The target was a helix-turn-helix domain-containing protein.

Target sequence: MPGRLDRSPARERGTLASPSDVAAYLGVPVKTLYQWKYRGTGPTPLKVGRHLRYRWRDVDTWLDQQSPYGLTA

Starting nanobody (VHH), numbered sequentially along the chain: QVQLQESGGGLVQPGGSLRLSCAASGFTVSSDQMSWVRQAPGEGREWVSSISDSGGRTYYADSVKGRFTIARDNVKNTLYLLMDSLKSDDTAVYYCAKISRIGGPSLLKAYWGQGTQVTVSS

The predicted pose of the binder on its target:
Amino acid sequence: MPGRLDRSPARERGTLASPSDVAAYLGVPVKTLYQWKYRGTGPTPLKVGRHLRYRWRDVDTWLDQQSPYGLTA
Amino acid sequence: QVQLQESGGGLVQPGGSLRLSCAASGFTVSSDQMSWVRQAPGEGREWVSSISDSGGRTYYADSVKGRFTIARDNVKNTLYLLMDSLKSDDTAVYYCAKISRIGGPSLLKAYWGQGTQVTVSS
């Protein structure tokens, strides 16, 4: 099945991703993730206490929704 | 046009080893960040490993550190994942991915191969 993220098992990986892991996955500097959070763009973040974290599902959902510039509304 | 073709999967016993390959065309594997991502049945995608562009810096998820090695061969334009000490939890379809910026400050595009099945039978 090609890359669908519309179903999660009851126990998707179970751990939250750090900003450094998400940055490594997406190929962007960690600073870019913080800039996206500030602008309200990018993958949906979570606050866990004072720490920024991500669900991998939300990162992949966001990544799958990205479109080439100028191709979709 | 970007194309990615994974191979090298198979059935292996716990503790075994496999080498996955991802043949790339339409771009040079050293000029983009490349990643391995896996997906087990009924689960979401799990990031496994990445290798940065020309600098060759490598990154691993905690679940595979010390067991998996990402590498590339610029002559063959091929990405590899060397998997050692395989466990049943490693059973999944493994995809290689190219994630590129395509314009604007927030825009990325992921290109995926078709995947190769790795099955670790207990």

All structures and binding changes described here were computed rather than measured.

## Candidate 1: Q33I/R101L/L108N

With Q33I/R101L/L108N, the binder's predicted hold on the target loosened sharply. In the starting design, CDR3 residue L108 sat among the target's L26, V28, W36, W62 and L63, while Q33 in CDR1 hydrogen-bonded to the backbone of target A24. Binder R101 only grazed the surface.

The candidate could not be placed reliably, so its contacts were unknown. Asparagine probably suited that hydrophobic patch poorly, and an isoleucine side chain cannot hydrogen-bond, but no single mutation could be blamed. The starting design remained the baseline.

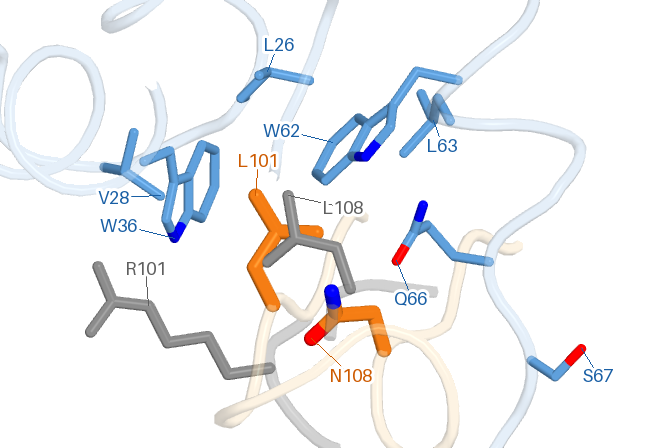
L108N and R101L laid onto the earlier pose near target L26, V28, W36, W62 and L63, with old side chains gray, new ones orange and target residues blue. Throughout, dashed lines are the polar contacts of just the one model drawn; the description keeps to bonds found in a majority of the models.

## Candidate 2: K109R

The outcome of K109R was a predicted gain in binding. This CDR3 lysine had only brushed P68, in a target loop, whereas arginine packed against it, perhaps because its flat guanidinium group offered the proline ring more surface. The pose shifted, and binder S106 lost a hydrogen bond to target T41. K109R was carried forward into the baseline.

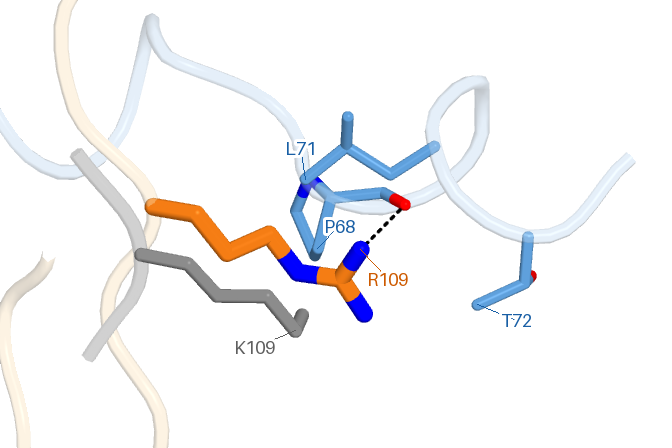
K109R beside target P68, L71 and T72.

## Candidate 3: R57E/R101H/S106D

Once R57E/R101H/S106D was introduced, the nanobody became a weaker predicted binder. Position 57 in CDR2 had no stable contact before or after. In CDR3, position 101 traded a glancing contact with target T32 for others with G27 and V28, and D106 only skimmed target W36 and Q66. The binder moved, and its I99 came off target L63, a hydrophobic loss that such light contacts may not have repaid. None of the mutations was kept.

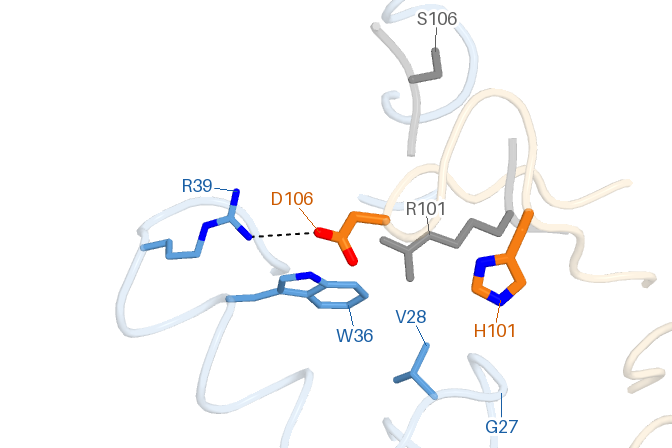
S106D and R101H near target G27, V28, W36 and R39, with the old binder laid onto the new pose.

## Candidate 4: S106D/Y111F

The predicted affinity with S106D/Y111F trailed that of the baseline. Binder S106 had been lightly touching target Q66, while the aspartate hydrogen-bonded to target W36 and formed a salt bridge with R39. Also in CDR3, F111 just reached target L71, where tyrosine had made no lasting contact. However, the pose shifted and again separated binder I99 from target L63, which may have outweighed the new polar contacts. The pair was dropped.

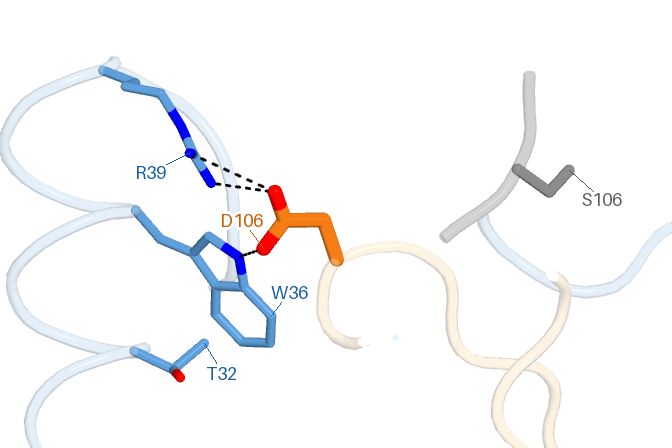
S106D near target T32, W36 and R39, with the old binder laid onto the new pose.

## Candidate 5: S50W/R109V

With S50W/R109V, the modelled grip on the target became much looser. S50 in CDR2 had hydrogen-bonded to the backbone of target A24, and binder R109 had rested on target P68. No trustworthy pose emerged. Tryptophan may have been too bulky so close to the target helix, and valine too short to reach the proline, but their effects could not be separated. The baseline stood.

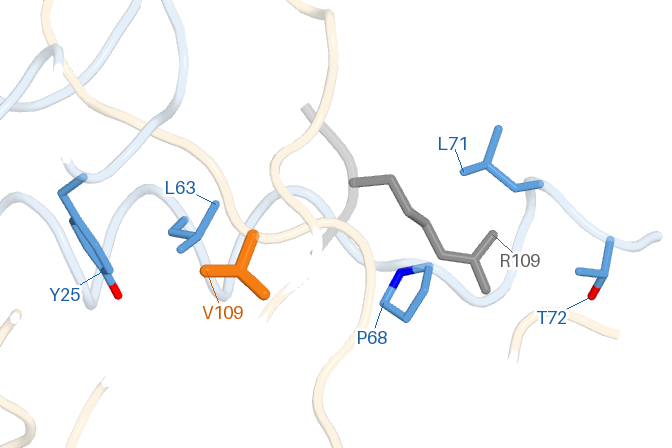
R109V laid onto the earlier pose, with target Y25, L63, P68, L71 and T72.

## Candidate 6: L108F

L108F resulted in a loss of predicted binding. The CDR3 leucine had nestled against target L26, W36, W62 and L63, and the phenylalanine version could not be positioned with confidence. Since both side chains are hydrophobic, the likely issue was shape, with a larger, rigid ring fitting less well than branched leucine. Leucine stayed.

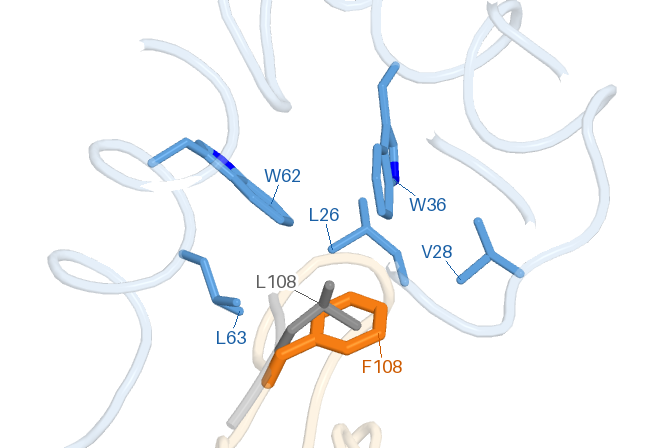
L108F among target L26, V28, W36, W62 and L63.

## Candidate 7: Y59T

Once Y59T was in place, the nanobody was predicted to be a far weaker binder. Y59 in CDR2 had lain against A24 on a target helix, and the mutant gave no dependable pose. Threonine was probably too short to cover the alanine as the aromatic ring had, which suggested that this modest-looking contact mattered. Tyrosine was retained.

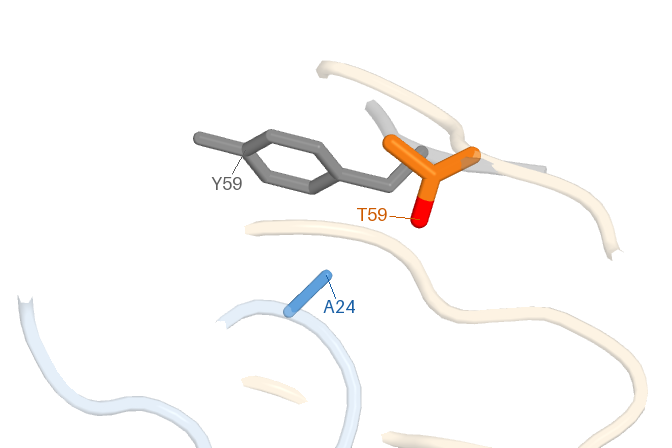
Y59T beside target A24.

## Candidate 8: L107R

The computed affinity conferred by L107R exceeded that of the baseline. Both leucine and arginine made only marginal contact with target Q66, so the contacts did not explain the gain. One possibility was that a charged side chain suited this peripheral CDR3 position better than a greasy one. L107R joined K109R in the baseline.

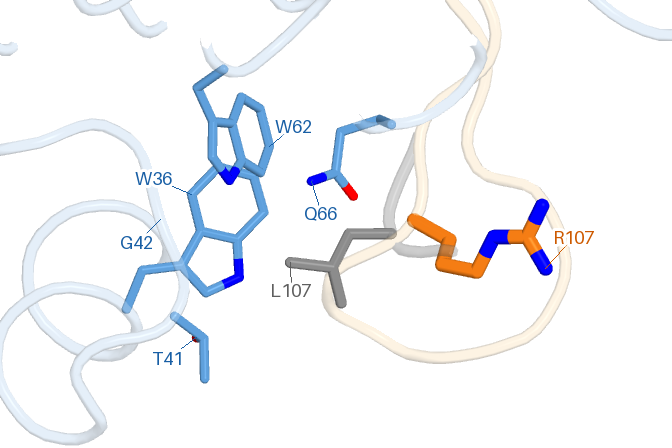
L107R near target W36, T41, G42, W62 and Q66.

## Candidate 9: Q33T/R107L/A110R

With Q33T/R107L/A110R, the binder's expected hold slackened. R110 in CDR3 kept alanine's packing against target L63 and added a hydrogen bond to Y25 and salt bridges to D60 and D64. Binder T33 still met target G27 but lacked glutamine's bond to the A24 backbone, and position 107 still grazed target Q66.

As the pose shifted, binder S35 settled against target Y25, while framework residues Q39 and R45 lost contact with target D6 and L5, respectively. Those losses, along with undoing L107R, plausibly cost more than the salt bridges gave. The baseline was unchanged.

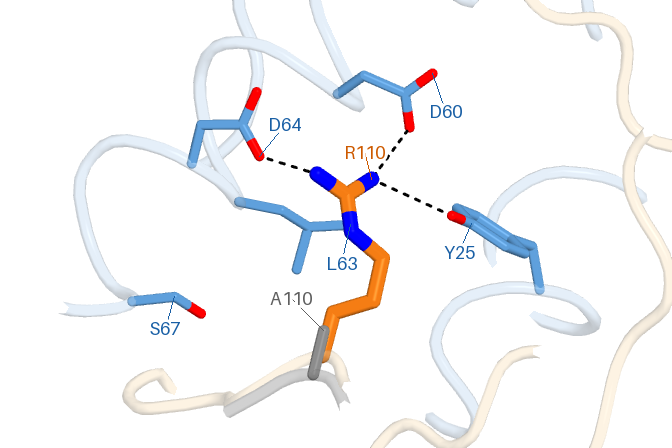
A110R with target Y25, D60, L63, D64 and S67.

## Candidate 10: D53P/S54R/R101K

The outcome of D53P/S54R/R101K was a gain in modelled binding. CDR2 positions 53 and 54 had no persistent target contact in either form, and K101 gave up the hydrogen bond that arginine made to target T32 in the baseline. Elsewhere, framework E46 gained a salt bridge to target R13. Contacts at the mutated sites did not account for the result, though loop shape or overall charge might have contributed. All three mutations entered the baseline.

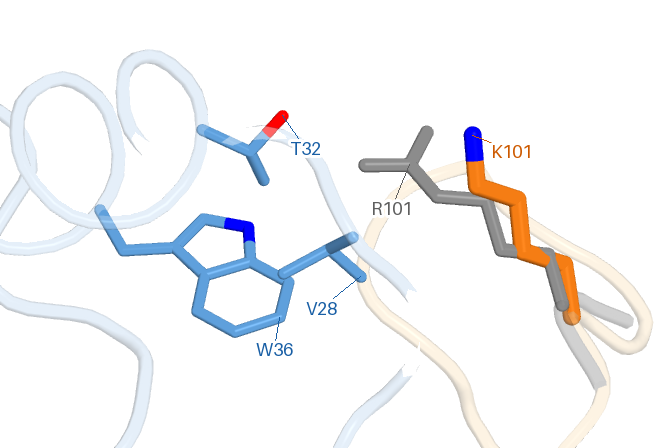
R101K near target V28, T32 and W36.

## Candidate 11: S106I

Once S106I was introduced, the nanobody was predicted to bind neither more tightly nor more weakly. In the baseline, this CDR3 serine hydrogen-bonded to target W36, and isoleucine packed against that residue instead. Tryptophan offers both a hydrogen-bond donor and a nonpolar face, so this may have been an even trade. Serine stayed.

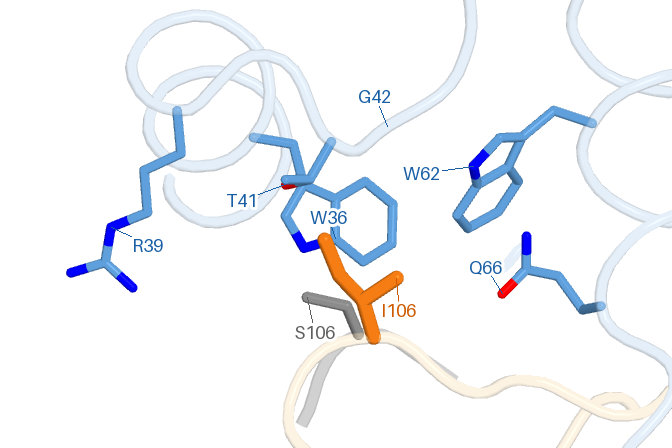
S106I near target W36, R39, T41, W62 and Q66.

## Candidate 12: S35V/A110N

The predicted affinity with S35V/A110N fell far behind the baseline's. In CDR1, valine packed against target Y25, which serine had hardly reached. In CDR3, N110 stayed against target L63 but lost the backbone hydrogen bond that A110 had made to target S67. The binder also shifted, breaking framework contacts from Q39 to target D6 and from E43 to target R13. That rearrangement may have driven the loss, though neither mutation was isolated. Both were discarded.

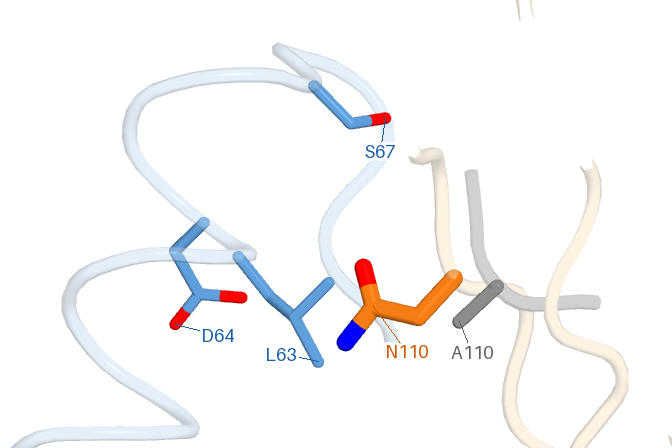
A110N beside target L63, D64 and S67.

## Candidate 13: S106D

With S106D alone, the computed hold on the target was essentially unchanged. Aspartate kept the hydrogen bond to target W36, packed against it too, and added a salt bridge to R39, while binder S50 lost its packing against target A24. The cost of stripping water from the charges may have cancelled the benefit of pairing them. The result also cautioned against blaming S106D alone for candidates 3 and 4, although their baseline was different. It was not adopted.

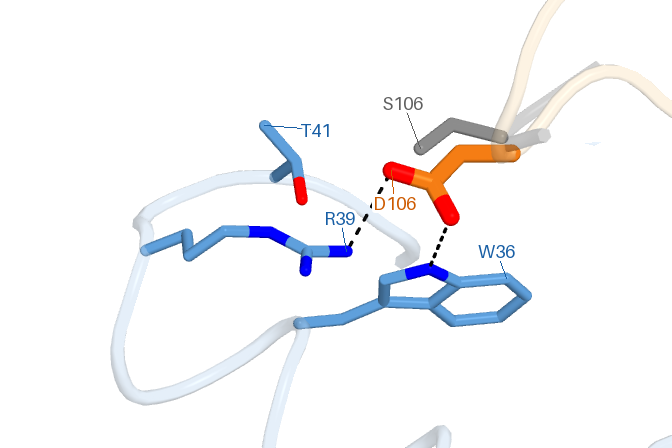
S106D with target W36, R39 and T41.

## Candidate 14: Y59I/R107S

Y59I/R107S led to a large predicted loss of binding. Binder Y59 had covered target A24, while R107 had only skirted target Q66 and P68. The new pose was too uncertain to read. The loss echoed Y59T and was consistent with a need for the ring at position 59, but removing the arginine could also have contributed. Neither mutation was kept.

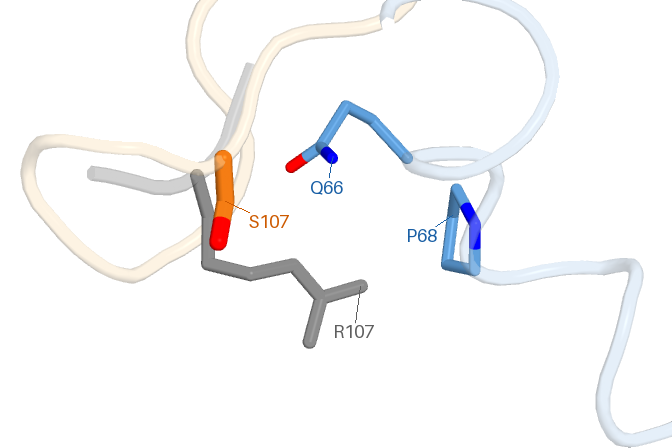
R107S near target Q66 and P68.

## Candidate 15: S30D/S35I

Once S30D/S35I was introduced into CDR1, the nanobody became a tighter predicted binder. Position 30 made no stable contact either way. I35 packed against target Y25, where serine had only brushed A24 and Y25, and binder Q33 gained a hydrogen bond to the Y25 backbone and packing against L26. In exchange, framework V37 left target Y25, and framework E43 and E46 lost their salt bridges to target R13.

Better filling around target Y25 was a plausible cause, but S35I was not tested alone, and valine had reached the same residue in candidate 12, which fared far worse. Both mutations were carried forward.

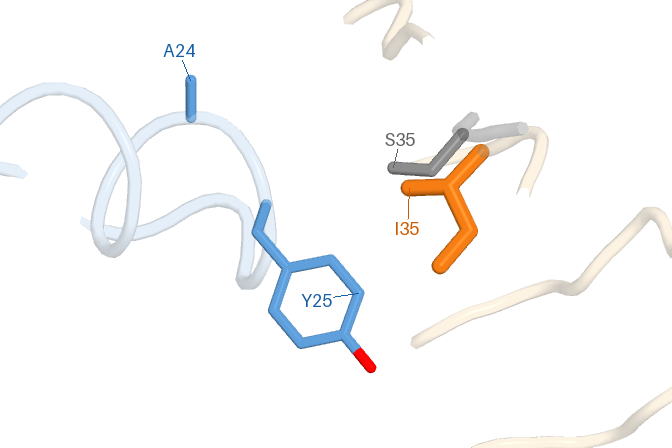
S35I beside target A24 and Y25.

## Candidate 16: S50R

The modelled affinity conferred by S50R trailed the baseline's by a wide margin. Like serine, this CDR2 arginine hydrogen-bonded to the backbone of target A24, and it added packing against A24 and G27. But the pose moved, and although framework E46 met target R13, binder Q33 lost its bonds to the target's A24 and Y25 backbone and its contact with L26. As suspected with S50W, a large side chain here seemed to crowd the interface. Serine was retained.

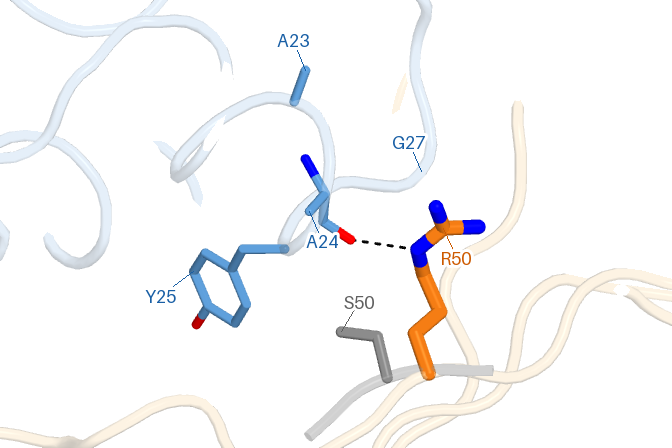
S50R with target A23, A24, Y25 and G27.

## The best design and what the target favored

Candidate 15 was the best overall, carrying S30D/S35I/D53P/S54R/R101K/L107R/K109R. It was predicted to bind far better than the starting design, with a confidently modelled interface.

Final sequence: QVQLQESGGGLVQPGGSLRLSCAASGFTVDSDQMIWVRQAPGEGREWVSSISPRGGRTYYADSVKGRFTIARDNVKNTLYLLMDSLKSDDTAVYYCAKISKIGGPSRLRAYWGQGTQVTVSS

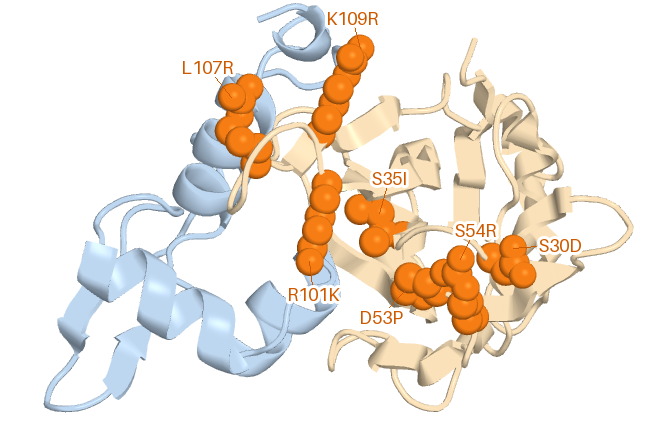
The whole final complex, with the target pale blue, the binder pale orange and side chains that differ from the start as orange spheres.

The predictions favored a close fit around target residues A24 to G27. On the binder, that meant glutamine at 33 and a small serine at 50 to hydrogen-bond with the backbone, tyrosine at 59 over A24, and isoleucine at 35 (tested only with S30D) against Y25. The framework contributed too, with W47 against target D21, A24, Y25 and W56, and R45 pairing with target D60 and D64.

In CDR3, they favored leucine at 108 against target L26, V28 and W62, supported by nonpolar I99 on target L26 and A110 on target L63. Arginine was preferred at 109, against target P68, and at 107 for less clear reasons. Position 106 accepted serine, isoleucine or aspartate about equally.

The predictions argued against bulk at binder position 50, a short branched side chain at 59, and an aromatic or probably a polar one at 108. Larger residues at 110 were also suspect, though tried only in combination. Added salt bridges did not reliably improve predicted binding, particularly when existing packing or hydrogen bonds to the target backbone were lost along the way.